# Fitting a minibinder to a Lactobacillus MazF protein

A binder at this site faced a mixed chemical problem: the target's strands displayed aliphatic and aromatic side chains beside arginines and lysines. Covering nonpolar surface is generally favorable, whereas taking water away from a charge is costly unless a partner replaces it. The target was a Lactobacillus protein from a MazF family toxin-antitoxin system, and the binder was a helical chain of 79 residues.

Target sequence: MKINDVYTAYVAWNNGGKNRPILILKEDADNVYFYRITTKYKNKSRAMKAIRYPIVDWQKVGLNRKSYVVIDRPYQVKISLAEFNYVGRLTVNDIEGLKNFITNYQNRQKSKSKQ

Starting binder: DSFSAISPDLKRKLLALMDEALRSSDPDKAIMAIAKLYVKEEGADNNAEAKLKAIGFPESIIERFEKLRLAAILDLDDD

Structure prediction before any mutation:
Amino acid sequence: MKINDVYTAYVAWNNGGKNRPILILKEDADNVYFYRITTKYKNKSRAMKAIRYPIVDWQKVGLNRKSYVVIDRPYQVKISLAEFNYVGRLTVNDIEGLKNFITNYQNRQKSKSKQ
Amino acid sequence: DSFSAISPDLKRKLLALMDEALRSSDPDKAIMAIAKLYVKEEGADNNAEAKLKAIGFPESIIERFEKLRLAAILDLDDD
């Protein structure tokens, strides 16, 4: 798994299962690092919308709905805990758009703490 | 970097759910509740196993907790 790849992560347990897209940040020998990808946006607060980057080329990536990268924090989990299936890779447009979105968000957070 | 200790209120809630998991014939419901509570309060903490061991969680719960923690992370936006 490489940076800017989109995978689904599938987890199953006794009474359920969860399969969700994630944006890969890094993989090491034991762990995967990722941002969550969600379709939920419309009913979110302004603060929650501010951490949701709208993927422009979501169809080209291989997602089946308008989707958002949630940038509040990266998550780390053991790679052995889920089945990871390749979906696609962010387009150059979305790689740059996400980078700018993260930078703008971080700058707003620095300005708030300075106040 | 040092990690913050689990707050007394969170510890109390986690231990209550651990006791429920140990008594249950279907412990995954209680362990999922542990995982959801932990992810909500501690987030992207990489020290979850060590913190839970330190407050008294047995290995049998911790092994299932790590899988269900990932499930809870993936489910964060469904509420």

All structures and binding outcomes here were predicted by computation, and none was measured. In each round, a script made changes to the best binder so far, called the working design. Residues belong to the binder unless identified as the target's.

## Round 1: p.Leu70Ile

With p.Leu70Ile, predicted binding improved over the start, and the change was kept. In helix 4, both side chains lay against target Val11, Val77 and Leu81, while Asp79 gained a salt bridge to target Lys44. Isoleucine branches nearer the backbone and may have fitted the same nonpolar patch better.

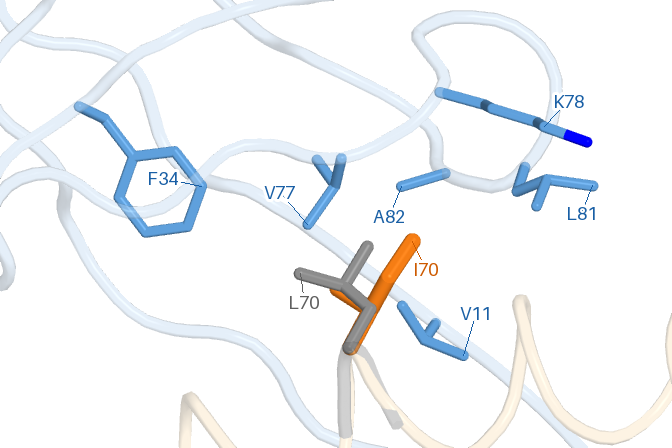
The p.Leu70Ile site, with the old side chain gray, the new one orange, and target residues including Val11, Val77 and Leu81 blue. Each close-up shows one of several predicted models, with close polar atoms joined by dashes; the text follows the consensus of the predictions, so the two can differ.

## Round 2: p.Ala44Gly + p.Glu66Ala

The sequence containing p.Ala44Gly + p.Glu66Ala was predicted to bind more tightly and became the working design. Loop residue Ala44 had rested on target Arg73 and Tyr75, which glycine only grazed. Position 66 in helix 4 stayed at the fringe of target Leu81. Asn46 gained a hydrogen bond to the backbone of target Gln76, and Asp75 a salt bridge to target Arg20, while Asp79 lost its bridge. Glycine may have let the loop settle, but neither change was tested alone.

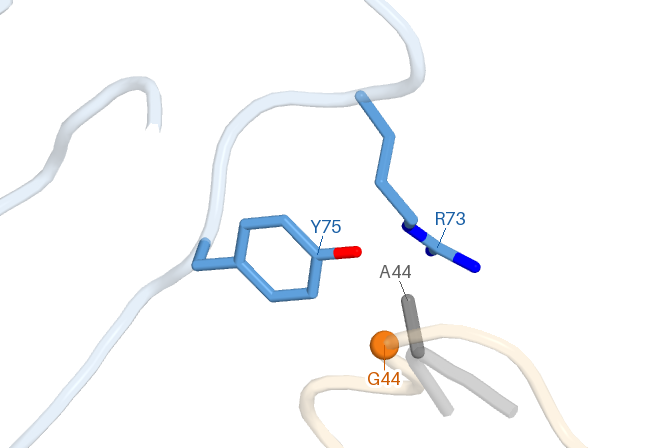
The p.Ala44Gly site beside target Arg73 and Tyr75.

## Round 3: p.Asp45Glu + p.Glu49Leu

The modelled complex with p.Asp45Glu + p.Glu49Leu was about as tight as that of the working design, which stayed in place. Loop position 45 still skimmed target Arg73. Leu49 in helix 3 gave up the salt bridge to target Lys78, and Asp75 lost its bridge to target Arg20, suggesting that neither pairing contributed much.

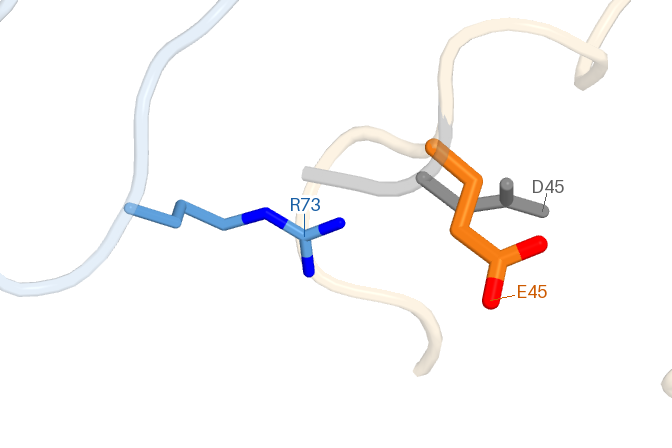
The p.Asp45Glu site near target Arg73.

## Round 4: p.Leu74Trp

For p.Leu74Trp, predicted binding deteriorated sharply, and leucine was retained. Leu74 in helix 4 had contacted target Ala9, Lys18 and Arg20. Tryptophan also reached target Val11 and Arg36, but Ile70, Ile73 and Asp75 lost their packing against target Leu81, Phe34 and Lys18, respectively. The bulky ring probably unseated its neighbors.

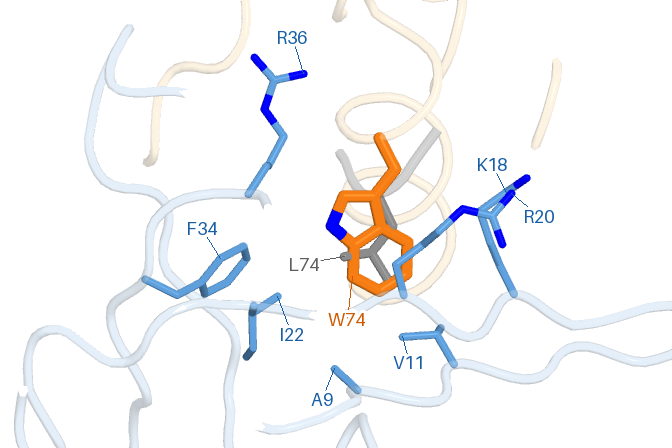
The p.Leu74Trp site among target Ala9, Val11, Lys18, Arg20 and Arg36.

## Round 5: p.Gly44Trp + p.Ala66Leu

The sequence containing p.Gly44Trp + p.Ala66Leu was predicted to bind more loosely and was dropped. Unlike glycine, Trp44 lay against target Arg73, Tyr75 and Val77, and its backbone hydrogen-bonded to that arginine. Leu66 remained peripheral. However, Asn46 and Arg69 lost their hydrogen bonds to the backbone of target Gln76, which may have outweighed the new contacts.

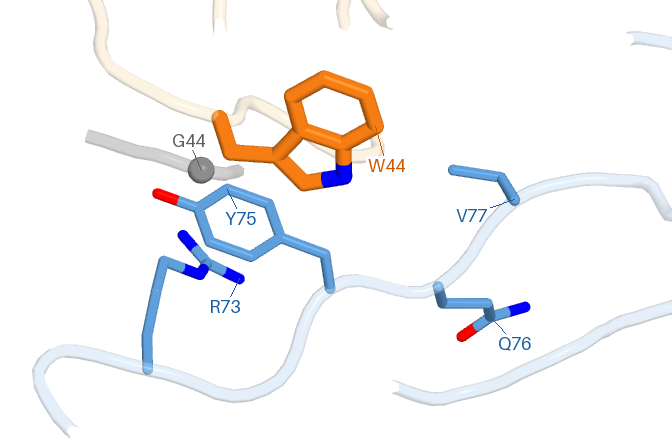
The p.Gly44Trp site with target Arg73, Tyr75, Gln76 and Val77.

## Round 6: p.Asp75Ala

The complex with p.Asp75Ala was computed to be tighter, and the change was carried forward. Asp75 in helix 4 had formed salt bridges with target Lys18 and Arg20, whereas alanine scarcely reached the lysine. The Asp79 backbone gained a hydrogen bond to target Lys44. Alanine favors helices, and the lost bridges may never have repaid the cost of desolvating aspartate.

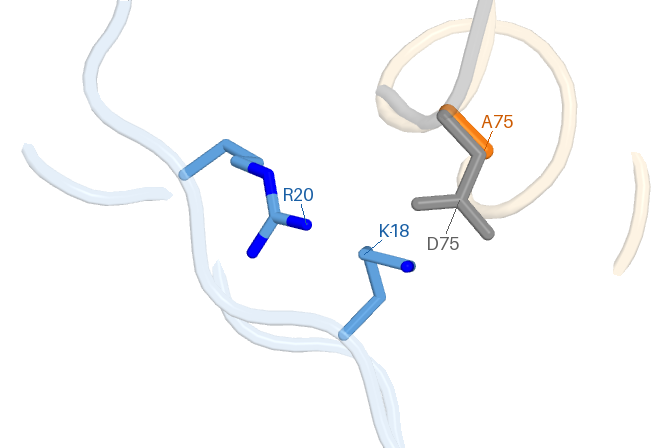
The p.Asp75Ala site beside target Lys18 and Arg20.

## Round 7: p.Ser4Lys + p.Ser60Asn

With p.Ser4Lys + p.Ser60Asn, predicted binding persisted essentially unchanged, and the pair was not kept. Neither loop position 4 nor position 60 in helix 4 had a lasting target contact before or after.

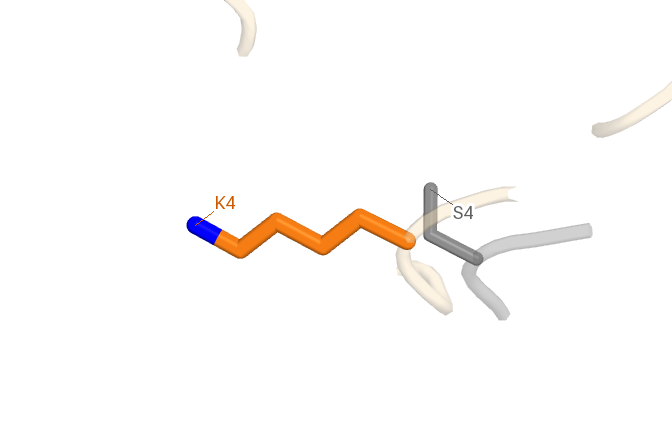
The p.Ser4Lys site, with no target residue close enough to draw.

## Round 8: p.Asp28Asn + p.Glu49Asp + p.Arg64Leu + p.Asp77Phe

The sequence containing p.Asp28Asn + p.Glu49Asp + p.Arg64Leu + p.Asp77Phe was predicted to bind far more loosely and was discarded. In the tail, Asp77 had paired with target Arg36 and Arg52 and touched target Thr38; phenylalanine merely leaned on the first arginine. Asn28 in helix 2 lost the hydrogen bond to the backbone of target Asn14, Asp49 lost the bridge to target Lys78, and Leu64 lost marginal contacts. Removing an acid from between two arginines was plausibly costly, although its share was not isolated.

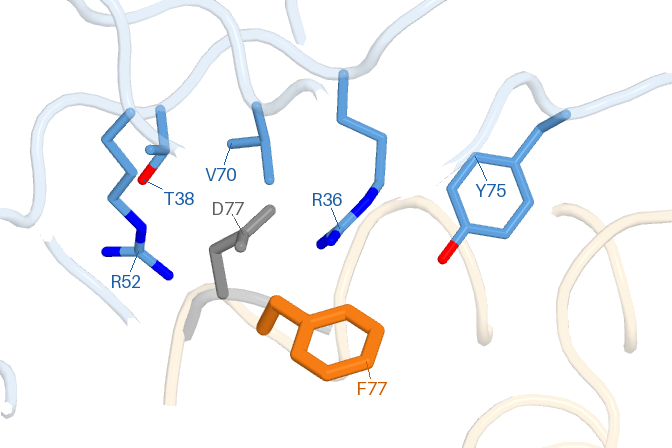
The p.Asp77Phe site with target Arg36, Thr38 and Arg52.

## Round 9: p.Leu68Val

The modelled complex with p.Leu68Val was less tight, so leucine stayed. Both residues met target Trp13 from helix 4, but Ala71 lost its contact with that ring. The shorter valine, also a poorer helix former, may have disturbed the fit more than new hydrogen bonds elsewhere could offset.

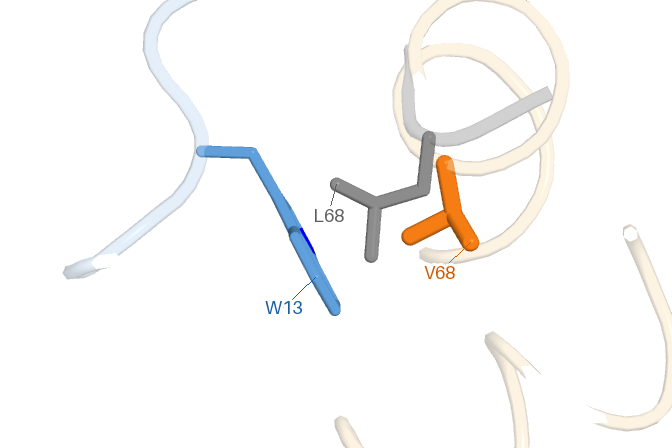
The p.Leu68Val site against target Trp13.

## Round 10: p.Ser4Lys + p.Leu14Ala + p.Lys40Arg + p.Glu42Met

For p.Ser4Lys + p.Leu14Ala + p.Lys40Arg + p.Glu42Met, predicted binding improved, and all four changes were adopted. Positions 4, 14 (helix 1) and 40 (helix 2) held no persistent target contact, and position 42 in helix 2 only brushed target Arg73 before and after. The contacts did not explain the gain.

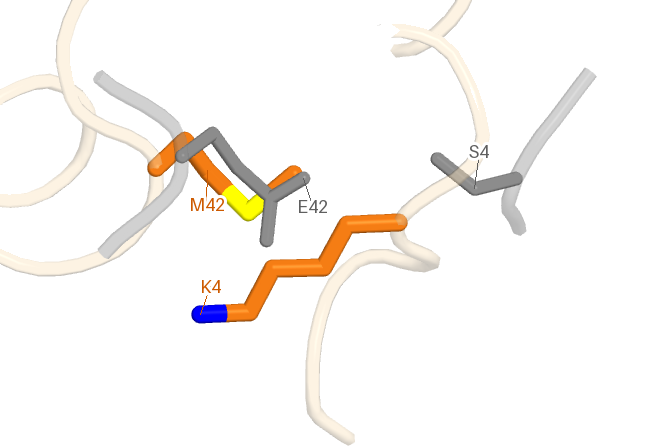
The p.Glu42Met and p.Ser4Lys sites, with no target residue close enough to draw.

## Round 11: p.Leu74Ile

The sequence containing p.Leu74Ile was predicted to bind with about the same tightness and was not adopted. Isoleucine preserved the contacts with target Ala9, Lys18 and Arg20 and added target Phe34, while nearby contacts were both gained and lost. This position apparently tolerated different branching at the same size.

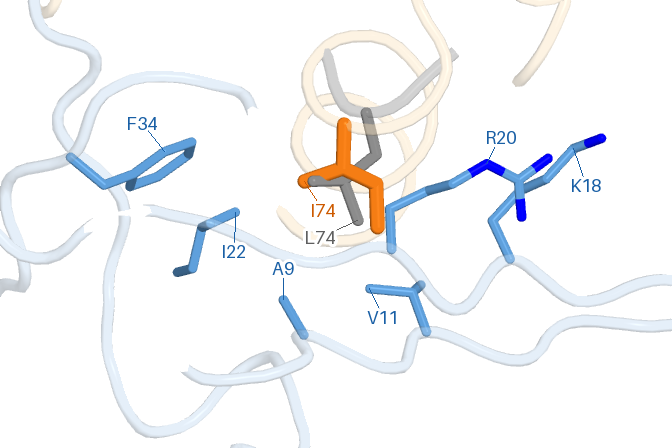
The p.Leu74Ile site among target Ala9, Lys18, Arg20 and Phe34.

## Round 12: p.Asp26Leu + p.Gly44Gln + p.Lys67Phe + p.Ile73Gln

The complex with p.Asp26Leu + p.Gly44Gln + p.Lys67Phe + p.Ile73Gln was predicted to be far weaker, and the set was rejected. Previously, loop residue Asp26 had hydrogen-bonded to target Asn14 and Lys67 in helix 4 to the backbone of target Ala12, while Ile73 had nestled against target Phe34, Arg36 and Tyr75. The variant could not be placed reliably on the target, so its contacts were unknown and no single change could be blamed.

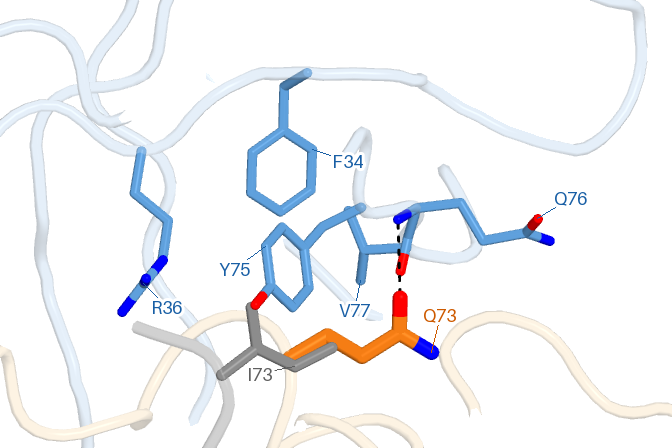
The p.Ile73Gln site with target Phe34, Arg36 and Tyr75.

## Round 13: p.Phe3Tyr

With p.Phe3Tyr, predicted binding held about level, and phenylalanine remained. The added hydroxyl sat in the N-terminal loop, where neither ring engaged the target consistently.

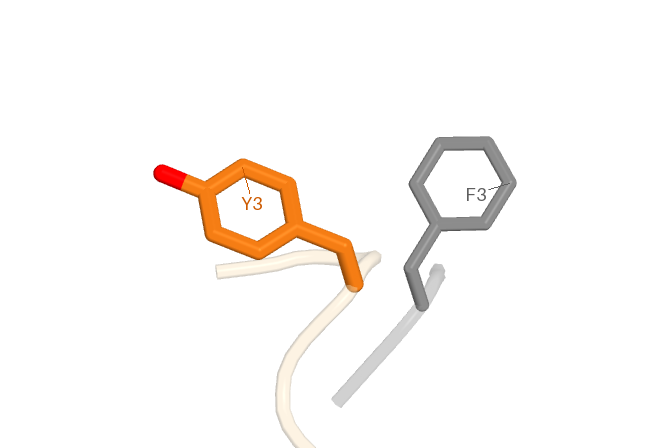
The p.Phe3Tyr site, with no target residue within drawing range.

## Round 14: p.Met18Lys + p.Ala48His

The sequence containing p.Met18Lys + p.Ala48His was predicted to bind more tightly and became the working design. Neither position, in helices 1 and 3 respectively, had a stable target partner before or after, so the contacts offered no explanation.

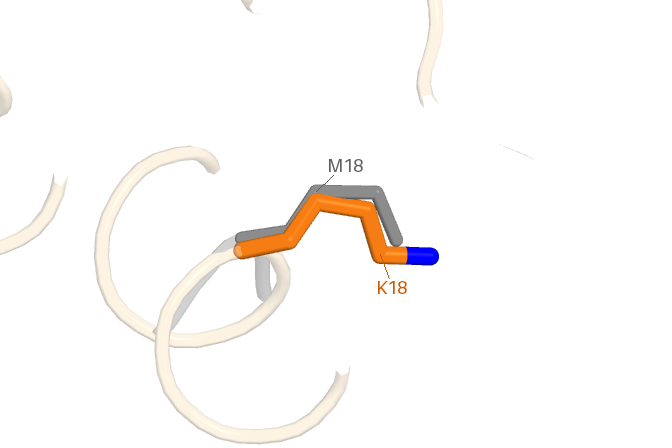
The p.Met18Lys site, with no target residue near enough to show.

## Round 15: p.Ile73Phe

The modelled complex with p.Ile73Phe was much less tight, and isoleucine was retained. From helix 4, phenylalanine still met target Arg36 and Tyr75 but lost target Phe34. Since both side chains are hydrophobic, the likely problem was the shape of the larger, flat ring.

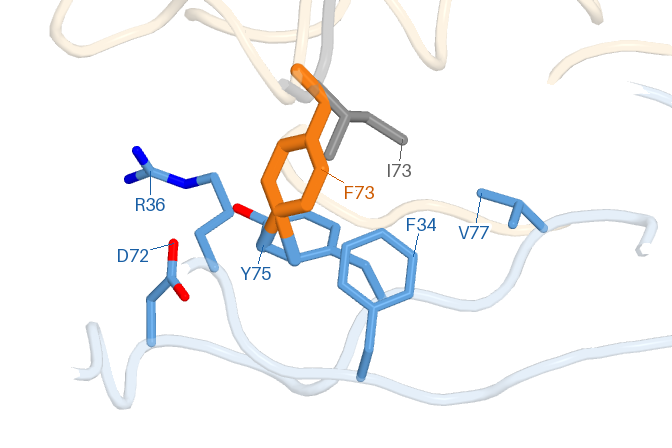
The p.Ile73Phe site among target Phe34, Arg36 and Tyr75.

## Round 16: p.Ala71Ser + p.Ile73Val

For p.Ala71Ser + p.Ile73Val, predicted binding deteriorated, and the pair was dropped. Ser71 in helix 4 kept target Val11 but lost target Trp13, while Val73 kept isoleucine's partners. Asp28 and Lys67 lost their hydrogen bonds to the target backbone. A hydroxyl on nonpolar surface, a less complete fit at position 73, or both could have been responsible.

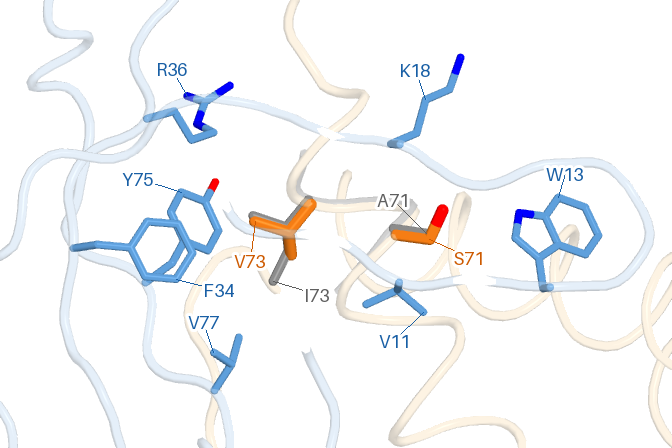
The p.Ile73Val and p.Ala71Ser sites with target Val11, Trp13, Phe34, Arg36 and Tyr75.

## Round 17: p.Ala14Leu

The sequence containing p.Ala14Leu was predicted to bind about as tightly, so alanine stayed. Neither residue had a regular target contact. This reversal suggested that the gain in round 10 did not depend on Ala14.

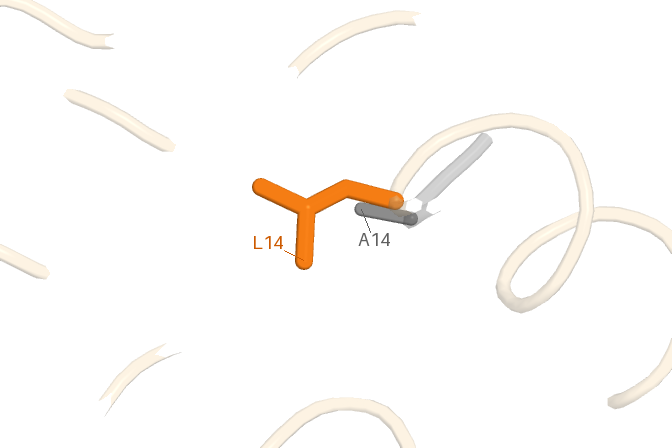
The p.Ala14Leu site, with no target residue close enough to draw.

## Round 18: p.Ile31Ala + p.Ile70Leu

The complex with p.Ile31Ala + p.Ile70Leu was computed to be far looser, and both changes were discarded. Leu70 missed target Ala82, which isoleucine by then reached, and Asp28 and Lys67 lost their hydrogen bonds to the target backbone. The direction agreed with round 1. Position 31 in helix 2 had no lasting target contact, but shrinking it may also have weakened the binder's fold.

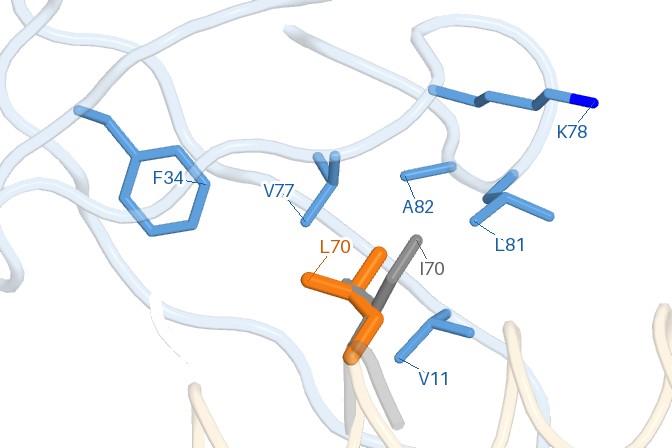
The p.Ile70Leu site with target Val11, Val77, Leu81 and Ala82.

## Round 19: p.Leu76Ile + p.Asp79Glu

With p.Leu76Ile + p.Asp79Glu, predicted binding was about unchanged, and the working design stood. Position 76 in helix 4 still rested against target Arg36 and Tyr75. Terminal residue 79 still hydrogen-bonded to target Lys44 through its own backbone, so side-chain length probably mattered little.

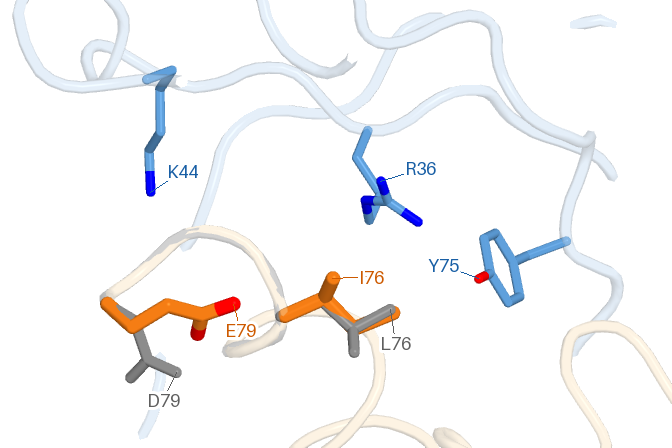
The p.Leu76Ile and p.Asp79Glu sites with target Arg36, Lys44 and Tyr75.

## The resulting design

The best design emerged from round 14 and was predicted to bind far better than the start, with a confidently modelled interface. It carried p.Ser4Lys + p.Leu14Ala + p.Met18Lys + p.Lys40Arg + p.Glu42Met + p.Ala44Gly + p.Ala48His + p.Glu66Ala + p.Leu70Ile + p.Asp75Ala.

Final binder: DSFKAISPDLKRKALALKDEALRSSDPDKAIMAIAKLYVREMGGDNNHEAKLKAIGFPESIIERFAKLRIAAILALDDD

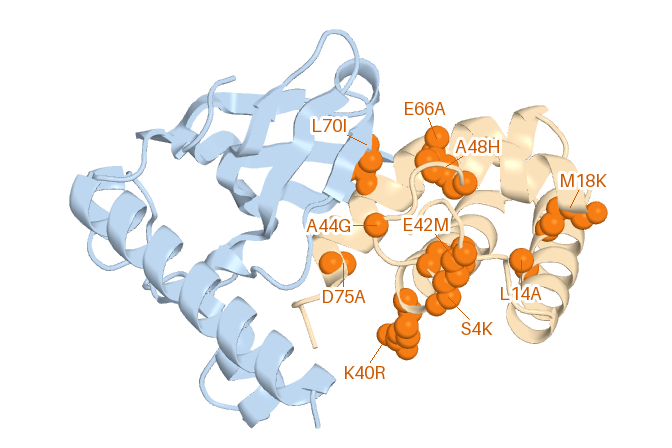
The whole final complex, with the target pale blue, the binder pale orange, and side chains that differ from the start as orange spheres.

## What this target wanted from a binder

The predictions favored an interface carried by medium-sized aliphatic side chains on helix 4: isoleucine at 70 against target Val11, Val77, Leu81 and Ala82; isoleucine at 73 against target Phe34, Arg36 and Tyr75; and leucine or isoleucine at 74 and 76. Leu68 and Ala71, along with Met32, covered target Trp13. Aromatic rings at 73 or 74 were the clearest things to avoid, and valine at 68 was also disfavored.

Around this core, the favored models kept hydrogen bonds from Asp28, Lys67 and Arg69 to the target backbone, and an acidic tail in which Asp77 paired with target Arg36 and Arg52, and Asp78 with target Lys18 and Arg20. They also leaned toward small residues at 44 and 66. These preferences rested on modelled contacts and combined changes, so they were less certain. Salt bridges were not worth pursuing everywhere: at position 75, the predictions preferred alanine to an aspartate paired with the target's positive charges.